# Reshaping a minibinder against a Nudix hydrolase

A leucine juts from a loop of the target, and the starting binder cupped it in aromatic rings. Nearby lay a charged stretch of arginines and aspartates. The target was a Nudix hydrolase domain-containing protein from Streptomycetaceae, and the binder was a helical miniprotein of 70 residues.

Target sequence: MDDAEVTGPPATGPLATGPLGMELLSFHQEPENTQFDDARIGYALVVLWHEARVLMVLERDRDCWEVPGGGIDPGETPRQAAVRELHEETGQHIDPADLRFVGFACTRLPNRNVLYGALYTGGVVARQPFTPNAEISRLCWRAEGEALPGGRVQTVDEYLITLCEP

Starting binder: GEAERKARRRRESKPFLVRVFRRPGGFTEDDVSDEFVAENRPRFLEYWRDHRARDPDNEDVQNLVLFLEE

A model of the two together, with the target as the first chain:
Amino acid sequence: MDDAEVTGPPATGPLATGPLGMELLSFHQEPENTQFDDARIGYALVVLWHEARVLMVLERDRDCWEVPGGGIDPGETPRQAAVRELHEETGQHIDPADLRFVGFACTRLPNRNVLYGALYTGGVVARQPFTPNAEISRLCWRAEGEALPGGRVQTVDEYLITLCEP
Amino acid sequence: GEAERKARRRRESKPFLVRVFRRPGGFTEDDVSDEFVAENRPRFLEYWRDHRARDPDNEDVQNLVLFLEE
């Protein structure tokens, strides 16, 4: 009766891997208000554009170029956290309503725990001043194909940037 | 002495590791157990020795590398 079935490929690996053992396991285009049963939504990221350049930050303690973002504070939505972290880290401001929600990144942390991140993207018409701070030493408005000056690059974040094209 | 210096480096390196992994959220001092450090020691040494070479004046990185080398 069921003589032949086409099976899928063998087990798939992560979509991307990055420094310190970070893995992007999967990406989920679900509604922004989605909750997951297997892990919490613990962070938010912003892929911010100005004139076809994406904003990246050099994190001091990791010596790693990353997309701006961070943890979600108690009582905060992921969208609110994205705007707050962007401003705290880089001095850039965007109205929360001007961010586009892209989806959720399912990531495996160095301790092997799984955590979801909410991914946002948006553009600004003017860059705001940046002052280096305790967490971020440099910014780069990176053009397509441009090498970042020094440091490592969070290759998971580079993958996520590709999902945020206009 | 030596034991006191090692204990101090251990105490100072745990908060640093928590800060390093805080970005994903939910990473706490409970996640930085002796077992976690031991499991990741080779990766962390490679990572932060390279970082130290590029940022030799960073005391937190210096302390972490010394702690991991103990």

That leucine was the target's Leu20, and the charged stretch ran from its Arg60 to Asp63. Every swap below was made in the binder and compared with the best design so far. All structures and outcomes came from computation, and nothing was measured.

## 1. V20Y/Y47F/D50V

The V20Y/Y47F/D50V mutant was predicted to bind worse, and it could not be placed reliably on the target. Binder Val20 and Tyr47 had both hydrogen-bonded to the backbone of target Arg62, while Asp50 had formed a salt bridge with target Arg152. Losing the tyrosine's hydroxyl, losing the aspartate's charge or adding bulk at position 20 could each have hurt.

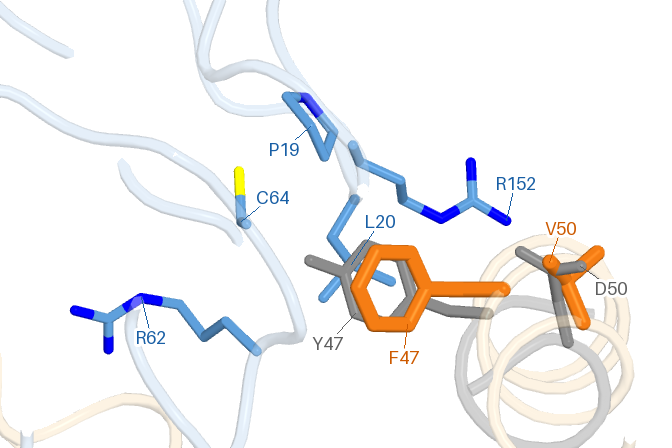
Y47F and D50V, with old side chains in gray, new ones in orange, and target residues including Leu20, Arg62 and Arg152 in blue. Dashes in these pictures mark polar contacts in a single prediction; the text counts only contacts that most of the models share.

## 2. R54H

R54H left predicted binding about the same and was not kept. On the binder's second helix, histidine replaced a salt bridge to target Asp63 with a hydrogen bond. It also removed a positive charge from beside target Arg152, so the loss and the relief may have cancelled.

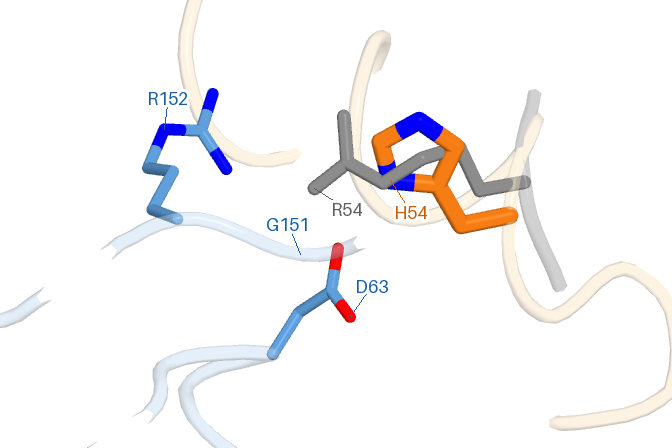
R54H beside target Asp63, Gly151 and Arg152.

## 3. F36H

F36H was predicted to destabilize the complex. Binder Phe36, in the second helix, had rested against target Pro110 and Asn111, and with histidine the binder's position became uncertain. A smaller, more polar ring probably made a poorer cover for the proline.

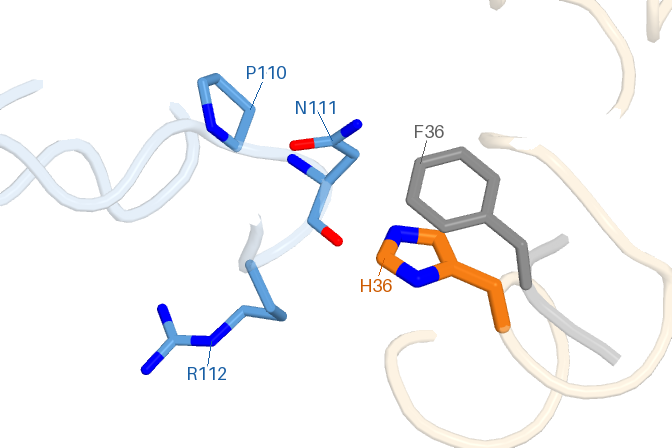
F36H near target Pro110, Asn111 and Arg112.

## 4. G1S/R23K/P24Y

G1S/R23K/P24Y was predicted to bind better and became the best design so far. In the loop after the binder's first helix, Lys23 kept the arginine's salt bridge to target Glu66 and its hydrogen bond to the Val67 backbone. It gave up Asp157 but reached Gly69 and Gly71.

Where binder Pro24 had touched target Leu109, tyrosine lay against Met22 and Tyr43, a hydrophobic surface suited to a broad ring. Ser1 made no lasting contact, so the loop swaps were the likelier cause, though neither was tested alone.

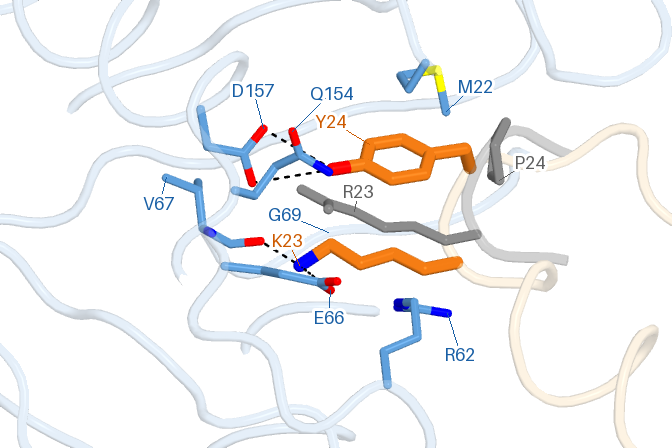
R23K and P24Y among target residues including Met22, Glu66, Val67 and Gly69.

## 5. R19S/E39I/R54F

With R19S/E39I/R54F, predicted binding was far worse, and no trustworthy arrangement emerged. Binder Arg19 had paired with target Asp61, Glu39 with target Arg112, and Arg54 with target Asp63. The uncharged replacements could form none of those salt bridges, which plausibly explained the drop.

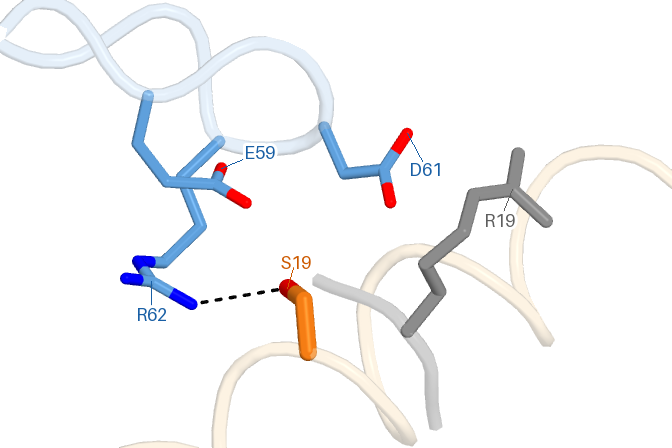
R19S near target Glu59, Asp61 and Arg62.

## 6. D60E

D60E was predicted to stabilize the complex and was carried forward. In the binder's third helix, the longer glutamate sat near target Asp61, a pairing that should repel and so did not explain the gain. The benefit may have been indirect: binder Asp31 gained a hydrogen bond to target Asn111, and binder Arg43 reached target Gly21.

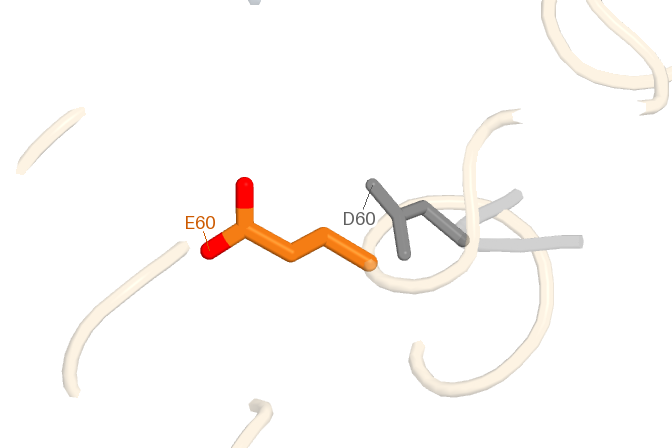
D60E, with no target residue close enough to be drawn.

## 7. D50E

Predicted binding hardly changed with D50E, so aspartate stayed. The glutamate preserved the salt bridge to target Arg152 and added some side-chain contact with it. Either length of acid apparently served this flexible partner.

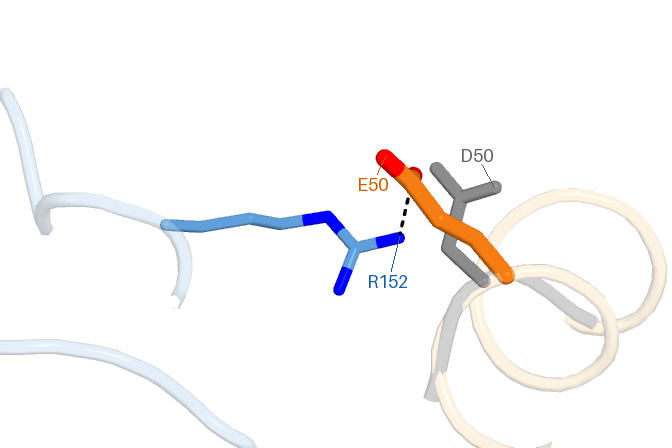
D50E beside target Arg152.

## 8. G25L/H51T

The G25L/H51T mutant was predicted to bind worse. Binder His51 had lain against target Asp61 and Asp63, whereas threonine hydrogen-bonded to Arg152 instead. Leu25, replacing a loop glycine at the edge of the interface, met target Leu20. The binder shifted, and its first helix lost contacts with target Asp61 and Arg62, which may have outweighed the new ones.

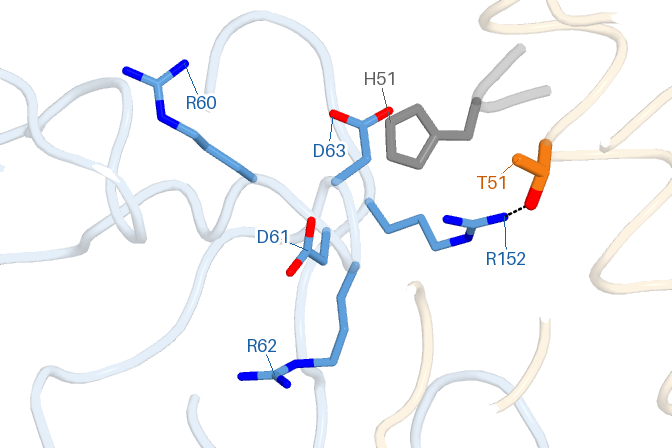
H51T with target Arg60 through Asp63 and Arg152.

## 9. F21R/F27Y

F21R/F27Y was predicted to destabilize the complex greatly. Binder Phe21, in the first helix, had covered target Leu20 and Pro110, but arginine touched Leu109 instead. In the binder's loop, Tyr27 kept target Leu109 and lost Asn111. Putting a charge into a hydrophobic contact was a likely cost, although the tyrosine may have contributed.

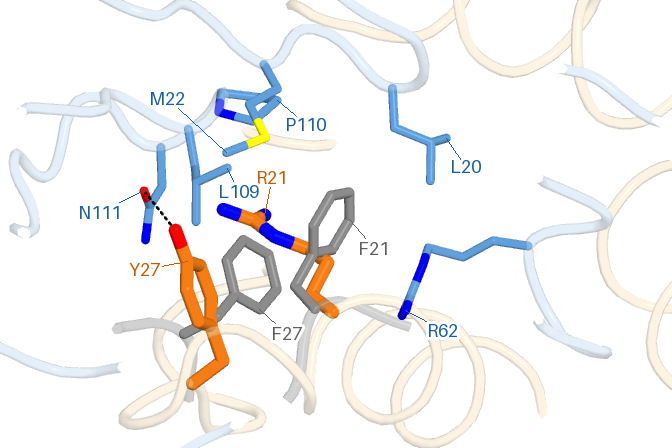
F21R and F27Y near target Leu20, Leu109, Pro110 and Asn111.

## 10. F16W/R19K

Worse binding was predicted for F16W/R19K. On the binder's first helix, Trp16 still leaned on target Asp61, and Lys19 still formed the salt bridge to it. Binder Phe27 slipped off target Leu109, but the contacts otherwise offered little explanation.

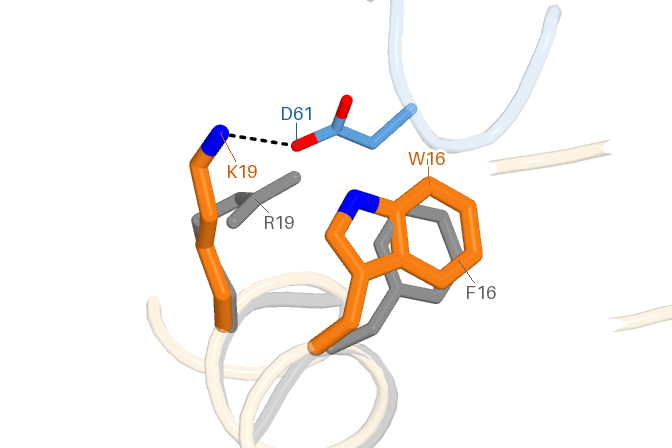
F16W and R19K beside target Asp61.

## 11. F21G/F36Y

F21G/F36Y was predicted to bind far worse. With no side chain at binder position 21, the contacts there with target Leu20 and Pro110 vanished. Binder Tyr36 held on to target Asn111 but also left Pro110. The proline thus lost both rings, and glycine may have loosened the first helix as well.

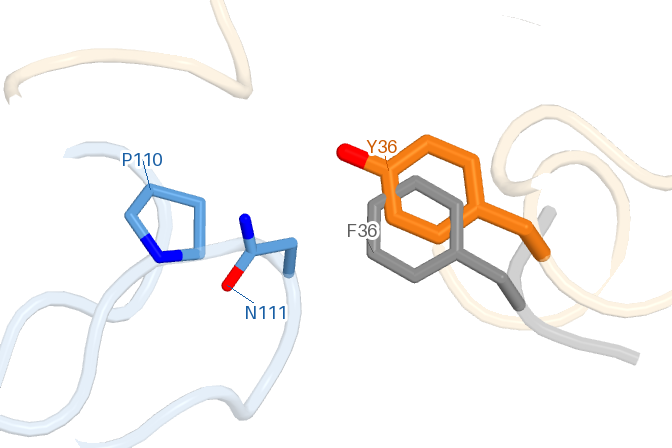
F36Y beside target Pro110 and Asn111.

## 12. F16M/R19F/R43F

The prediction for F16M/R19F/R43F was a much less stable complex, with no well-defined placement of the binder. Its Phe16 and Arg19 had engaged target Asp61, and its Arg43 had lain along target Leu20 and Gly21. Phenylalanine could not replace the salt bridge to Asp61, though that was only one possible cause.

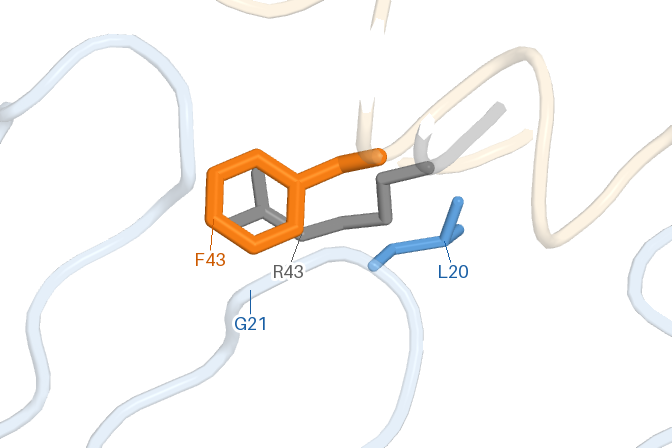
R43F near target Leu20 and Gly21.

## 13. F36R/R43Q/R54W

F36R/R43Q/R54W was predicted to bind worse. Binder Arg36 traded the ring's contact with target Pro110 for hydrogen bonds to Asn111 and Asn113, and Gln43 withdrew from target Leu20 and Gly21. Trp54 touched target Asp63 without a salt bridge. Binder Phe21 also lost target Leu20, so the new polar bonds seemed a poor return for the lost packing.

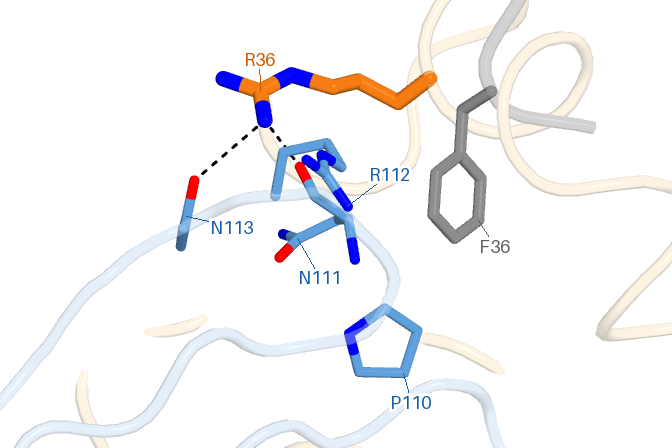
F36R alongside target Pro110 through Asn113.

## 14. V20I/Y24F/D31R

A steep fall in predicted binding followed V20I/Y24F/D31R. Binder Ile20 kept the backbone hydrogen bond to target Arg62, and Phe24 kept the tyrosine's partners, target Met22, Tyr43 and Leu109. The clearest change was in the binder's loop, where Arg31 lost the aspartate's hydrogen bond to target Asn111. That made the charge reversal a suspect, without isolating it.

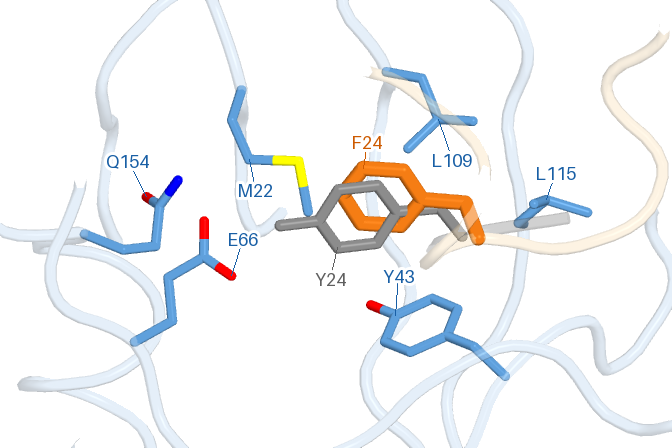
Y24F among target residues including Met22, Tyr43 and Leu109.

## 15. F21Q/Y24F

F21Q/Y24F was predicted to destabilize the complex. Binder Gln21 made a backbone hydrogen bond to target Arg62 but abandoned Leu20 and Pro110. Phe24 again retained the tyrosine's packing, which pointed toward the missing ring at position 21. A role for the tyrosine's hydroxyl could not be excluded.

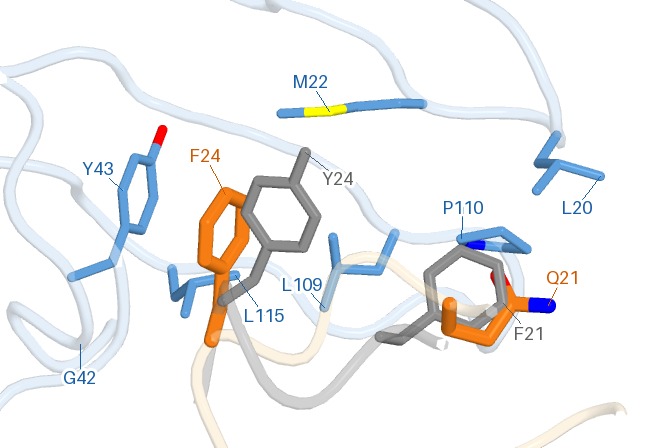
F21Q and Y24F near target Leu20, Met22, Tyr43 and Pro110.

## 16. E29L/W48F

E29L/W48F was predicted to bind better and took over as the best design so far. Binder Phe48 sat against target Leu20, as tryptophan had, and binder Arg54 gained contact with target Gly151. Loop position 29 had no persistent target partner before or after. The smaller ring may have fitted the leucine more neatly, but the contacts did not settle which swap helped.

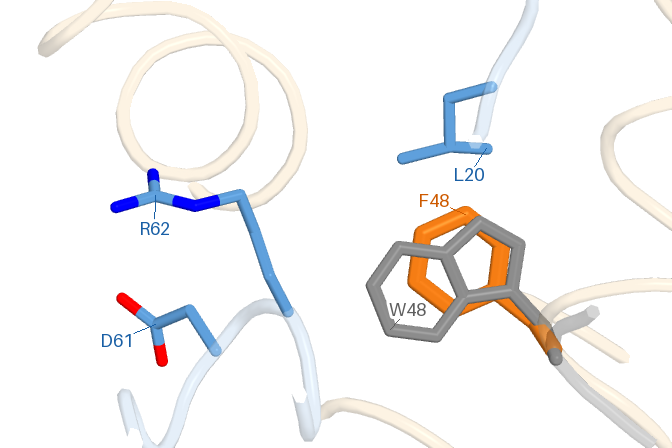
W48F near target Leu20, Asp61 and Arg62.

## 17. R54K

R54K was predicted to bind about as well and was set aside. Lysine only grazed target Asp63 and Gly151, losing the arginine's salt bridge. As with histidine earlier, that bridge appeared dispensable.

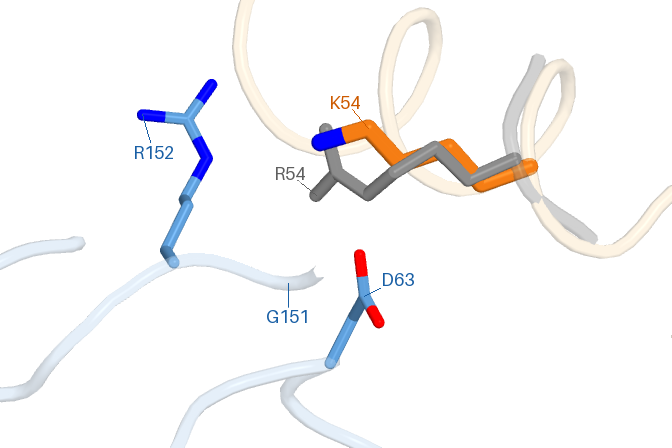
R54K with target Asp63, Gly151 and Arg152.

## 18. F16H/F21T/H51Y

The F16H/F21T/H51Y mutant was predicted to bind worse. Binder His16 scarcely reached target Asp61, and Thr21 touched target Asn111 in place of Leu20 and Pro110. Tyr51 preserved a hydrogen bond to the target's Arg60 backbone but moved from Asp61 to Arg62. Thinner coverage of both Asp61 and the hydrophobic patch probably contributed.

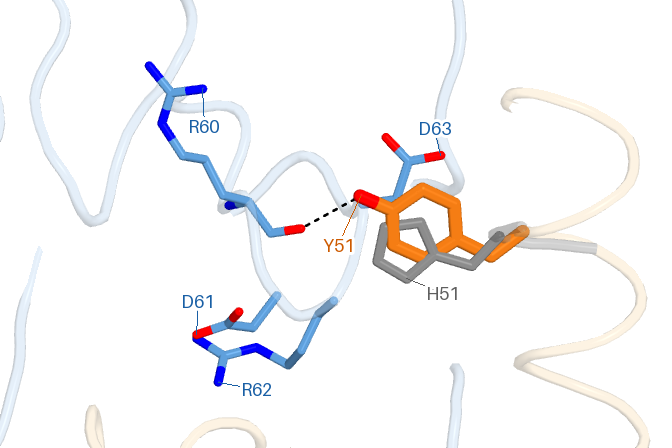
H51Y beside target Arg60 through Asp63.

## 19. Y24N/G26M

Y24N/G26M was predicted to destabilize the complex severely. Binder Asn24 merely brushed target Met22, Tyr43 and Leu109, where the tyrosine had made solid contact. Met26 reached target Arg40 and Leu115, while binder Phe48 lost target Leu20. Removing the ring was a likely cost, and replacing a glycine may also have strained the loop.

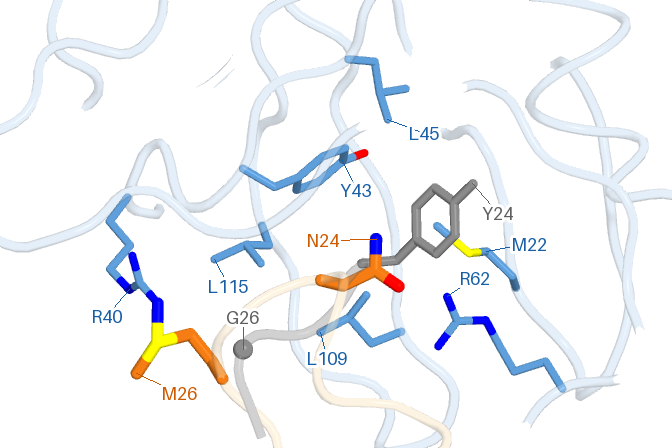
Y24N and G26M near target Met22, Arg40, Tyr43, Leu109 and Leu115.

## What this target wants

The best design overall came from mutant 16 and carried G1S/R23K/P24Y/E29L/W48F/D60E. It was predicted to bind far better than the starting design, with a confidently modelled interface.

Final binder: SEAERKARRRRESKPFLVRVFRKYGGFTLDDVSDEFVAENRPRFLEYFRDHRARDPDNEEVQNLVLFLEE

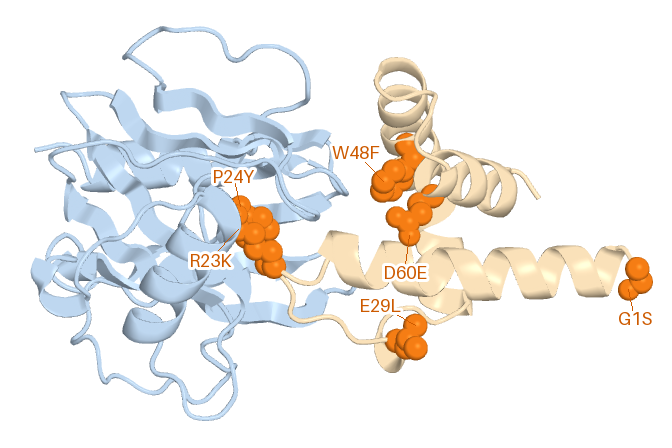
The final complex, with the target in pale blue, the binder in pale orange and side chains that differ from the start as orange spheres.

The predictions favored aromatic cover for the target's hydrophobic surface. Binder Phe21, Phe44, Tyr47 and Phe48 surrounded target Leu20, while Phe21 and Phe36 covered target Pro110. Binder Tyr24 lay across target Met22, Tyr43 and Leu109, with Phe27 also meeting Leu109.

Around that core, the favored design matched charges: binder Arg19 to target Asp61, Lys23 to target Glu66, and an acid at position 50 to target Arg152. Binder Val20, Tyr47 and His51 hydrogen-bonded to the target backbone at Arg62 or Arg60. Position 54 was more forgiving, accepting histidine or lysine with little predicted change.

The predictions argued against replacing Phe21, Phe36 or Tyr24, especially with small or polar residues, and against removing several salt bridges together. Most of those swaps came in combinations, so the warnings applied more firmly to regions than to individual residues. Only Phe36 among those rings was tested alone.